Reshaping a helical minibinder against a PilZ domain-containing protein from Idiomarina

Target sequence: MLTLKLSPNSPTELAAHVVPEFQSFTLLVNSETADITVDDRARLEFQCPDIEGQPLYLEVTVVFCFEVWELKNWLAVTVLPSQQAMIHRLRYLCRHHTSEYGKLFHQLVNDFCHSNQR

Starting binder, 68 residues: NKPHEEFIEALMENAKYLIKKVKSGNFTKRELRQMKILEKFFKELAELEGKEEYKEIAKELEEVLKKQ

The predicted pose of the binder on its target:
């Protein structure tokens, strides 16, 4: 099973990676490998200074991949809905850290999705 | 080491690549659509951060697109 990593330095940086308005919690992440496709299952290793100790491991599904060379390792992953306690914890970390970057990244991902459909 | 900054850097490199391709005449309609998406993104990012380099790349994307 593929392991992905996200290590934001603060709740504000975590909020920048949130792609809002999905059914579950969706994050923009970088992969060390390029042979990933939509619907692939992966394990997300999450670490943030506000959570001391060992990394948290989340089960995720890939919902979007960029298909251009410069962006080939960037993807959007959704935390599986069965992990509600963890999703609530991540949303709580971000609760007052609205990010304009997240809004921009969500719009970019959506625009790329529509462009590929044409 | 901020992951969102790494993503923005990758987008900047993609924009520079597309500009180079369009100026050389070796490009597709899909690549033109990607340039339009990136122009919009960098215009908004420039407003958010106030960095001249984002404003400059958005302006160059706009100028190249107008010639097509």
């Amino acid at each position: 099973m593929l392991t992905l990593k996200l290590s934001p330095n603060s709740p504000t940086e975590l909020a920048a990676h949130v792609v809002p308005e999905f059914q579950s919690f969706t994050l923009l992440v970088n992969s060390e490998t390029a042979d990933i496709t939509v619907d692939d299952r992966a394990r997300l290793e999450f670490q943030c200074p506000d959570i001391e100790g060992q990394p948290l491991y989340l089960e995720v599904t890939v919902v979007f991949c960029f298909e251009v060379w410069e962006l080939k390792n960037w993807l959007a992953v959704t935390v599986l809905p069965s992990q509600q306690a963890m999703i609530h914890r991540l949303r709580y970390l971000c609760r007052h850290h609205t990010s304009e970057y997240g809004k921009l990244f969500h719009q970019l991902v959506n625009d790329f999705c529509h462009s590929n459909q044409r | 080491n901020k992951p969102h900054e790494e993503f923005i850097e990758a987008l900047m490199e993609n924009a520079k690549y597309l500009i180079k391709k369009v100026k050389s005449g070796n490009f597709t309609k899909r690549e033109l659509r990607q340039m339009k998406i990136l122009e919009k993104f960098f215009k908004e990012l420039a407003e958010l951060e106030g960095k001249e380099e984002y404003k400059e790349i958005a302006k160059e994307l706009e100028e190249v697109l107008k010639k097509q």

The site on this PilZ protein combined a helical stretch around A16 and H17, a helix running from G102 to N116, the strand residues L28 and W74, and loops at F66 to W69 and S99 to Y101. The starting binder laid its first helix across the region of target W74 and F105, and its second along the target from Y101 to N116. The structures and binding effects described here all came from computation and are presumably sensible estimates, but nothing was measured. Each round mutated the best binder so far, the incumbent, and was judged against it.

Round 1. The A10R, L45I, E49A variant was predicted to bind less avidly than the starting design. Binder E49 had hydrogen-bonded to target Y101 and packed against it, whereas alanine only grazed it. I45 kept the leucine's partners, target Y101 and L104, and R10 reached target L71. Elsewhere, binder R33 lost its hydrogen bond to target S115. Thinner coverage of Y101 may have contributed, but the mutations were not tested separately.

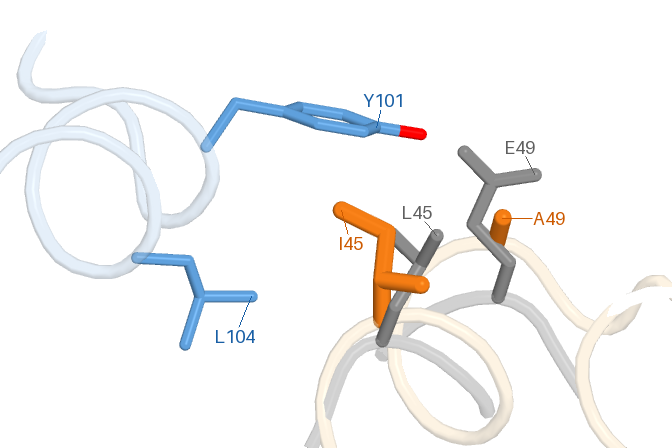
Binder L45I and E49A beside target Y101 and L104, with old side chains in gray, new ones in orange and target residues in blue. Throughout, dashed lines are the polar contacts of just the one model drawn; the description keeps to bonds found in a majority of the models.

Round 2. Grafting Y17K and L45D onto the incumbent greatly loosened its modelled grip. Binder Y17 had rested on target E70, and L45 on Y101 and L104. The variant could not be placed reliably, so there were no new contacts to read. I would suspect the aspartate, since stripping water from a carboxylate to set it against hydrophobic side chains is costly.

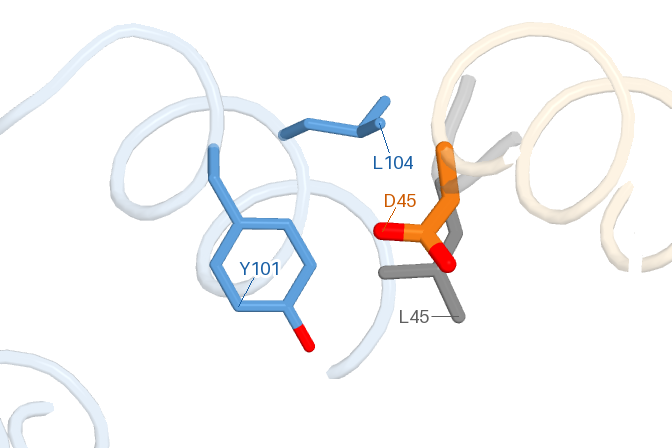
Binder L45D with target Y101 and L104.

Round 3. The F7L, L11F variant was expected to lose affinity. Binder F7, in the first helix, had occupied a pocket formed by target L28, F66, L71, W74, F105 and L108, and leucine reached only W74 and F105. F11 added target F112 to its predecessor's contacts with L71 and L108, while the binder's R33 bond to S115 disappeared. A ring one helical turn away apparently could not make up for an underfilled pocket.

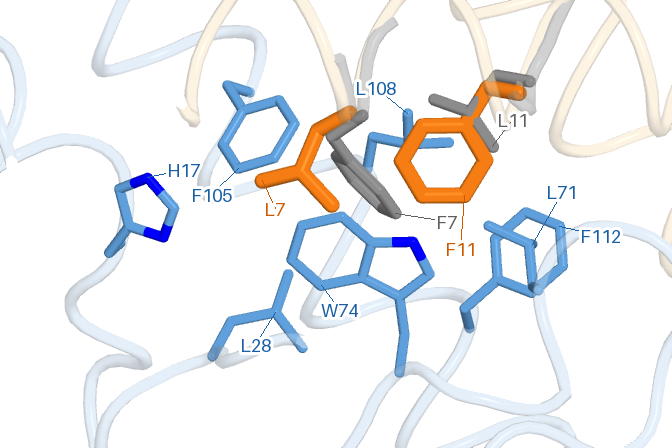
Binder F7L and L11F among target L28, L71, W74, F105, L108 and F112.

Round 4. L45K with L48I rendered the binder far less potent in the prediction. These neighbours on the second helix had covered target Y101, with L45 also touching L104 and L48 touching E100. No trustworthy binding arrangement emerged. A charge of either sign at position 45 had now accompanied the same result, suggesting a need for a nonpolar side chain, although I48 may have shared the blame.

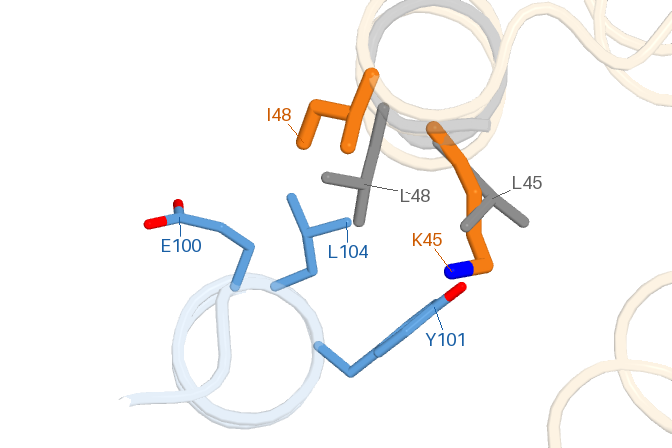
Binder L45K and L48I laid onto the earlier design's pose, near target E100, Y101 and L104.

Round 5. Computed affinity following P3R and F7N decreased relative to the incumbent. Binder P3 had packed against target E13 and H17, but arginine found no lasting partner. N7 retained only target W74 and F105, leaving a small polar amide in a greasy pocket. Binder L11 picked up W74 while I8 lost F105. Both mutations gave up nonpolar packing, which plausibly explained the decline.

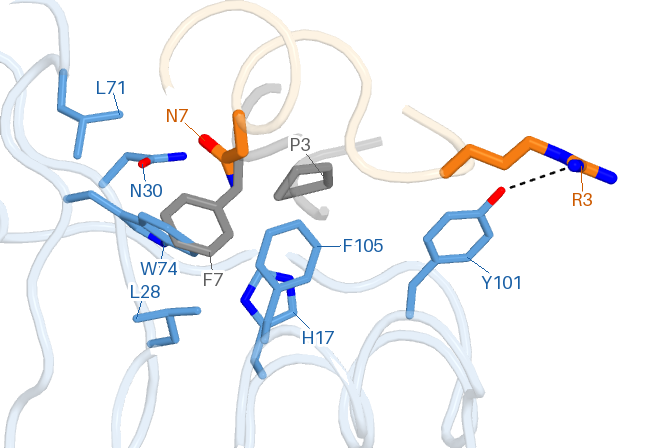
Binder F7N and P3R with target H17, L28, L71, W74 and F105.

Round 6. The F7W, L45I variant was predicted to bind less avidly than the incumbent. Binder W7 still met target L28, F66, W74 and F105, but not L71 or L108, and I45 again kept its partners. Binder P3 also came off target H17, and I8 off Y101, as though the larger indole had nudged the first helix out of place.

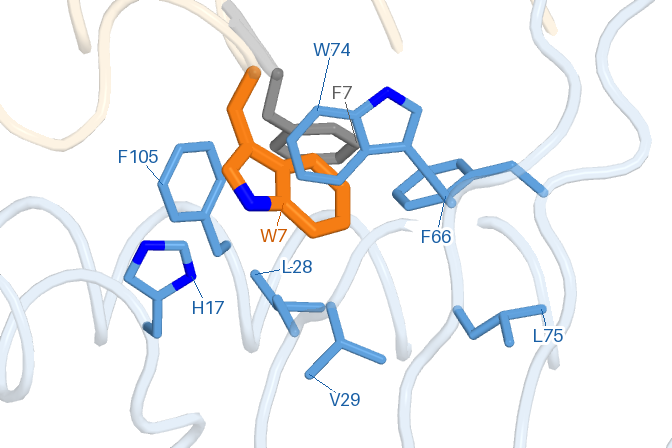
Binder F7W among target H17, L28, F66, W74 and F105.

Round 7. Adding P3V and Y17F improved the predicted grip, and this variant became the incumbent. Binder V3 traded target E13 for A16 and W74 while keeping H17, and the adjacent binder H4 gained a hydrogen bond to the A16 backbone. Without its hydroxyl, the ring at binder position 17 moved from target E70 to the nonpolar V68. Better hydrophobic matching at either end of the first helix probably helped. The gain came despite loss of the R33 bond to target S115.

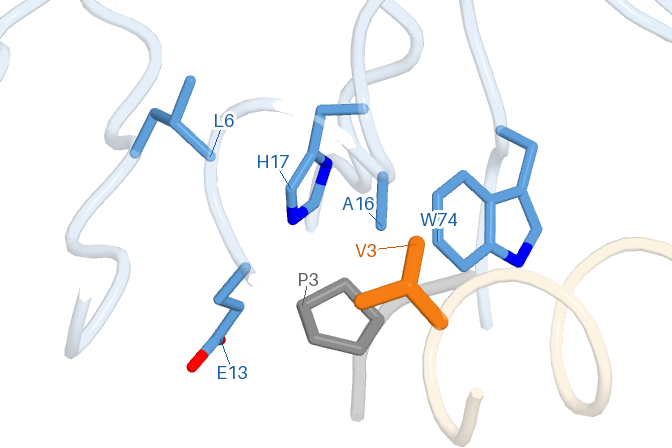
Binder P3V near target E13, A16, H17 and W74.

Round 8. The H4E, N14K, E49S variant was predicted to gain affinity, and all three mutations were carried forward. Binder E4 gave up the histidine's bond to the target A16 backbone and instead hydrogen-bonded to the backbone of E100 and Y101, while packing on A16, F105 and the loop from S99 to Y101. Backbone amides are good partners for a carboxylate, which may have offset the nearby negative charge of E100. Binder K14 bonded to the target E67 backbone, where asparagine had simply touched F66. S49 barely reached Y101, and binder R30 lost its salt bridge to E67, so neither that bridge nor the old E49 hydrogen bond seemed essential.

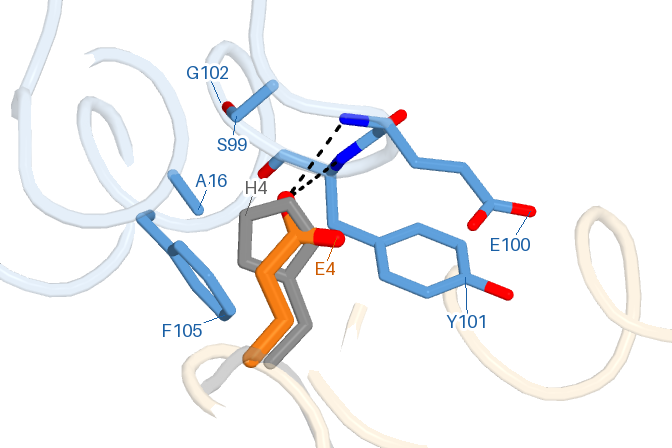
Binder H4E with target A16, S99, E100, Y101, G102 and F105.

Round 9. E4Y with F7Y was predicted to make the binder much less potent. Binder Y4 hydrogen-bonded to the backbone of target A16 and G102, abandoning the bonds to E100 and Y101. Y7 bonded to the backbone of target L28 and V29 but lost the packing on F66 and L108. The new hydrogen bonds seemingly did not repay the loss of the original fit.

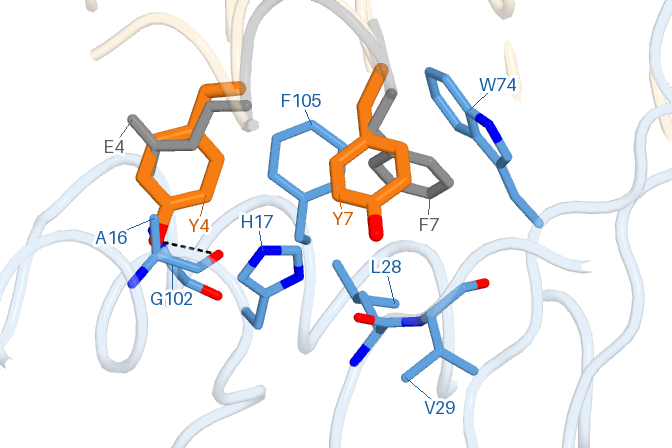
Binder E4Y and F7Y with target A16, L28, V29, W74, G102 and F105.

Round 10. With F7Y and L48A, predicted affinity fell below the incumbent's. Binder Y7 again bonded to the target L28 backbone and let go of F66 and L108, perhaps because satisfying the hydroxyl pulled the ring aside. A48 kept target Y101 but was too short for L104, which leucine had been touching. Either loss of packing could have mattered.

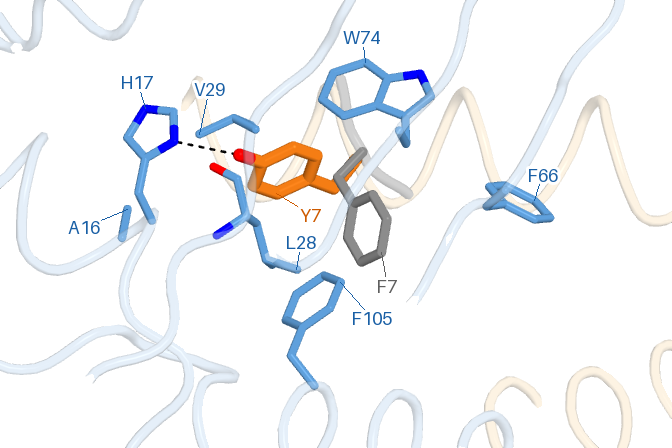
Binder F7Y among target L28, V29, F66, W74 and F105.

Round 11. The L11V, L38W, K40H variant was expected to bind far less avidly. Binder L11 had packed on target F66 and L108, and the shorter valine only brushed L108. H40 lost the lysine's salt bridge to target D111, as one might expect of a shorter, mostly neutral side chain. W38 found nothing beyond F112, which leucine already touched. Binder E4 also lost its bond to the E100 backbone, so the damage may have been spread across the interface.

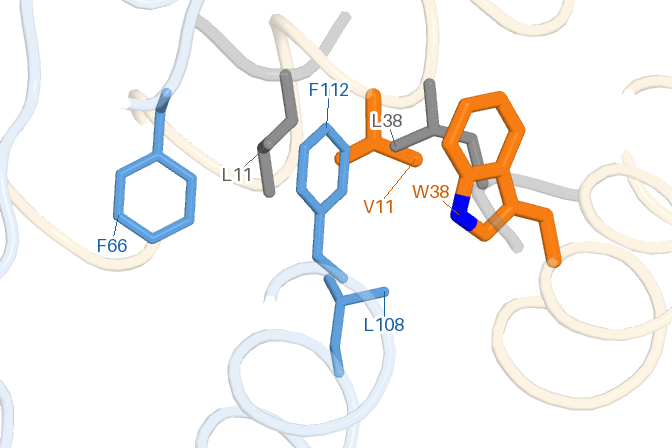
Binder L38W and L11V with target F66, L108 and F112.

Round 12. Grafting on F17L and L48W tightened the modelled grip, and the pair passed into the incumbent. Binder F17 had by then lost any steady contact, whereas L17 packed against target W69. W48 had the same partners as leucine, target Y101 and L104, though its broad ring might have covered them more fully. The contacts could not settle which mutation mattered more.

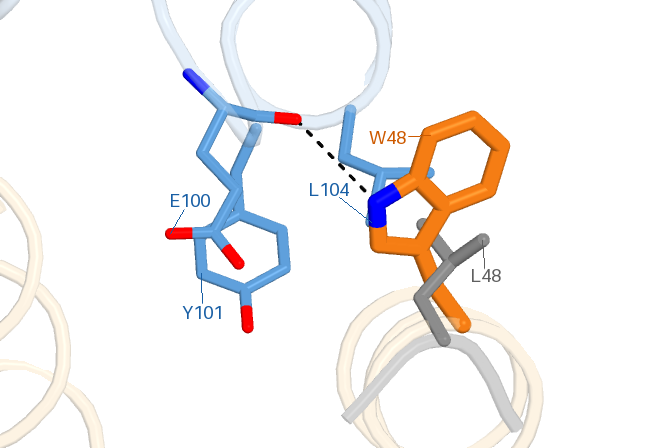
Binder L48W beside target E100, Y101 and L104.

Round 13. The F7R, R33E variant was predicted to lose a great deal of affinity. Binder R7 hydrogen-bonded to target H17 and the A16 backbone, but lost F66 and L108, and neighbouring binder residues slipped off A16 and H17. Position 33 only skimmed target S115 with either charge. The likelier culprit was therefore the guanidinium, a poor substitute for a phenyl ring in this hydrophobic pocket.

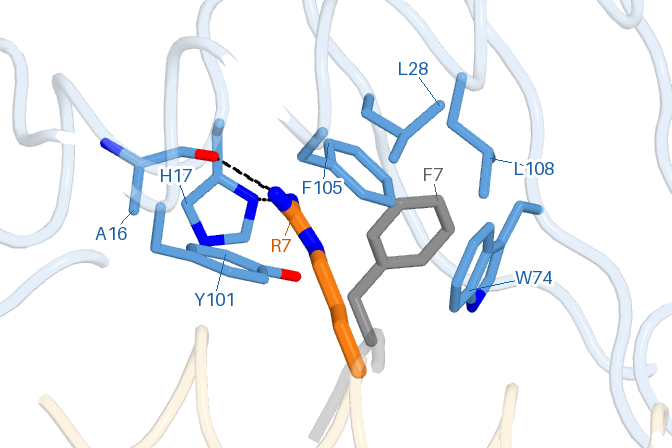
Binder F7R among target A16, H17, L28, W74, F105 and L108.

Round 14. E4R with A10E was computed to leave the binder far less potent. Binder R4 bonded to target S99 and the backbone of A16 and V18, but not to the E100 and Y101 backbone. E10, where alanine had hardly made contact, gained a salt bridge to target K72 and a hydrogen bond to W74. Those attractive additions did not rescue the variant, and I would infer that the glutamate's hold on the loop was worth more.

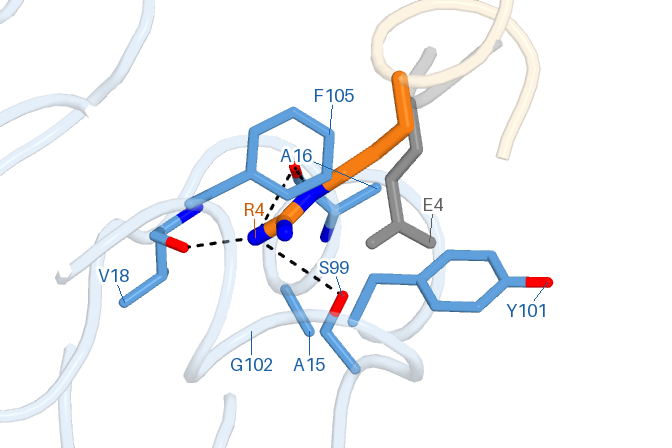
Binder E4R with target A16, V18, S99, Y101 and F105.

Round 15. Computed affinity dropped steeply after F7W and Q34I. Binder W7 kept target L28, W74 and F105 but lost F66 and L108. I34 packed on target F112 as glutamine had, while binder L38 lost touch with it. Tryptophan had now twice failed to reproduce the phenylalanine's fit, although the contacts did not clearly explain the larger penalty here.

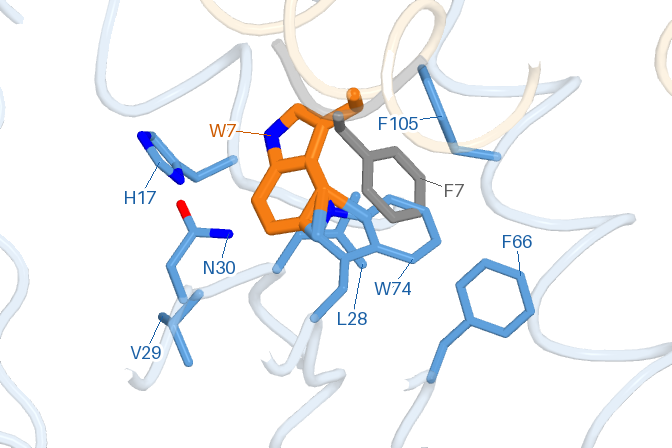
Binder F7W with target H17, L28, F66, W74 and F105.

Round 16. The E4D, K14V variant was predicted to bind much less avidly than the incumbent. Binder D4 kept the charge but, being a methylene shorter, bonded to target S99 instead of the E100 and Y101 backbone. V14 packed on target V68 and L71 but could not make the lysine's bond to the E67 backbone. Both loop attachments went together, which probably accounted for the size of the loss.

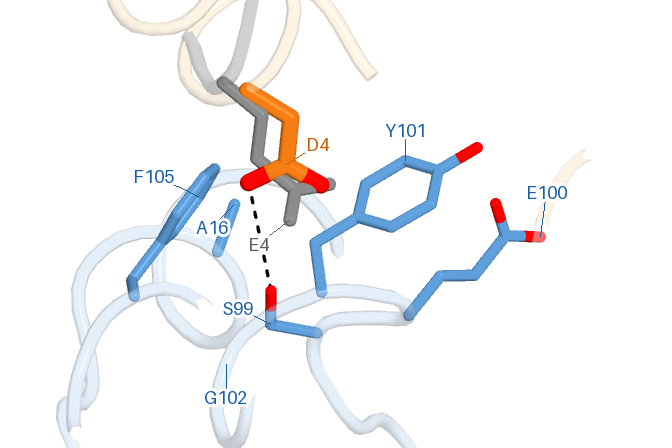
Binder E4D with target A16, S99, E100, Y101 and F105.

The best design was the one from round 12, carrying P3V, H4E, N14K, Y17L, L48W and E49S. It was predicted to bind far better than the start, with a confidently modelled interface.

Final binder: NKVEEEFIEALMEKAKLLIKKVKSGNFTKRELRQMKILEKFFKELAEWSGKEEYKEIAKELEEVLKKQ

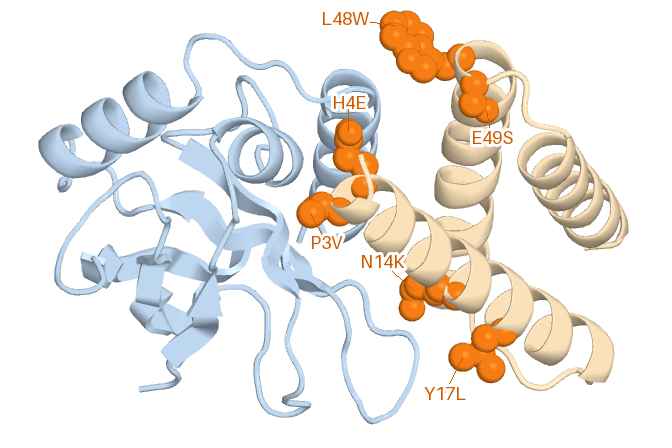
The final complex, with the target in pale blue, the binder in pale orange and side chains that differ from the start as orange spheres.

Because mutations always came in groups, the preferences at single positions remain inferences. The predictions favored a hydrophobic centre, with binder F7 against target L28, F66, W74, F105 and L108, supported by I8, L11 and F41. Every variant that replaced F7 ranked lower, whether the newcomer was smaller, larger, polar or charged. On the second helix they favored nonpolar cover for target Y101 and L104, from leucine at 45 and a large residue such as tryptophan at 48, together with K40 paired to target D111.

Around that centre, the predictions favored side chains long enough to hydrogen-bond to the target's loop backbones, namely glutamate at 4 for E100 and Y101 and lysine at 14 for E67. Modest hydrophobic residues suited binder positions 3 and 17. They argued against a charge at 45, against shortening 4, 11 or 48, and against trading well-fitted packing for extra hydrogen bonds.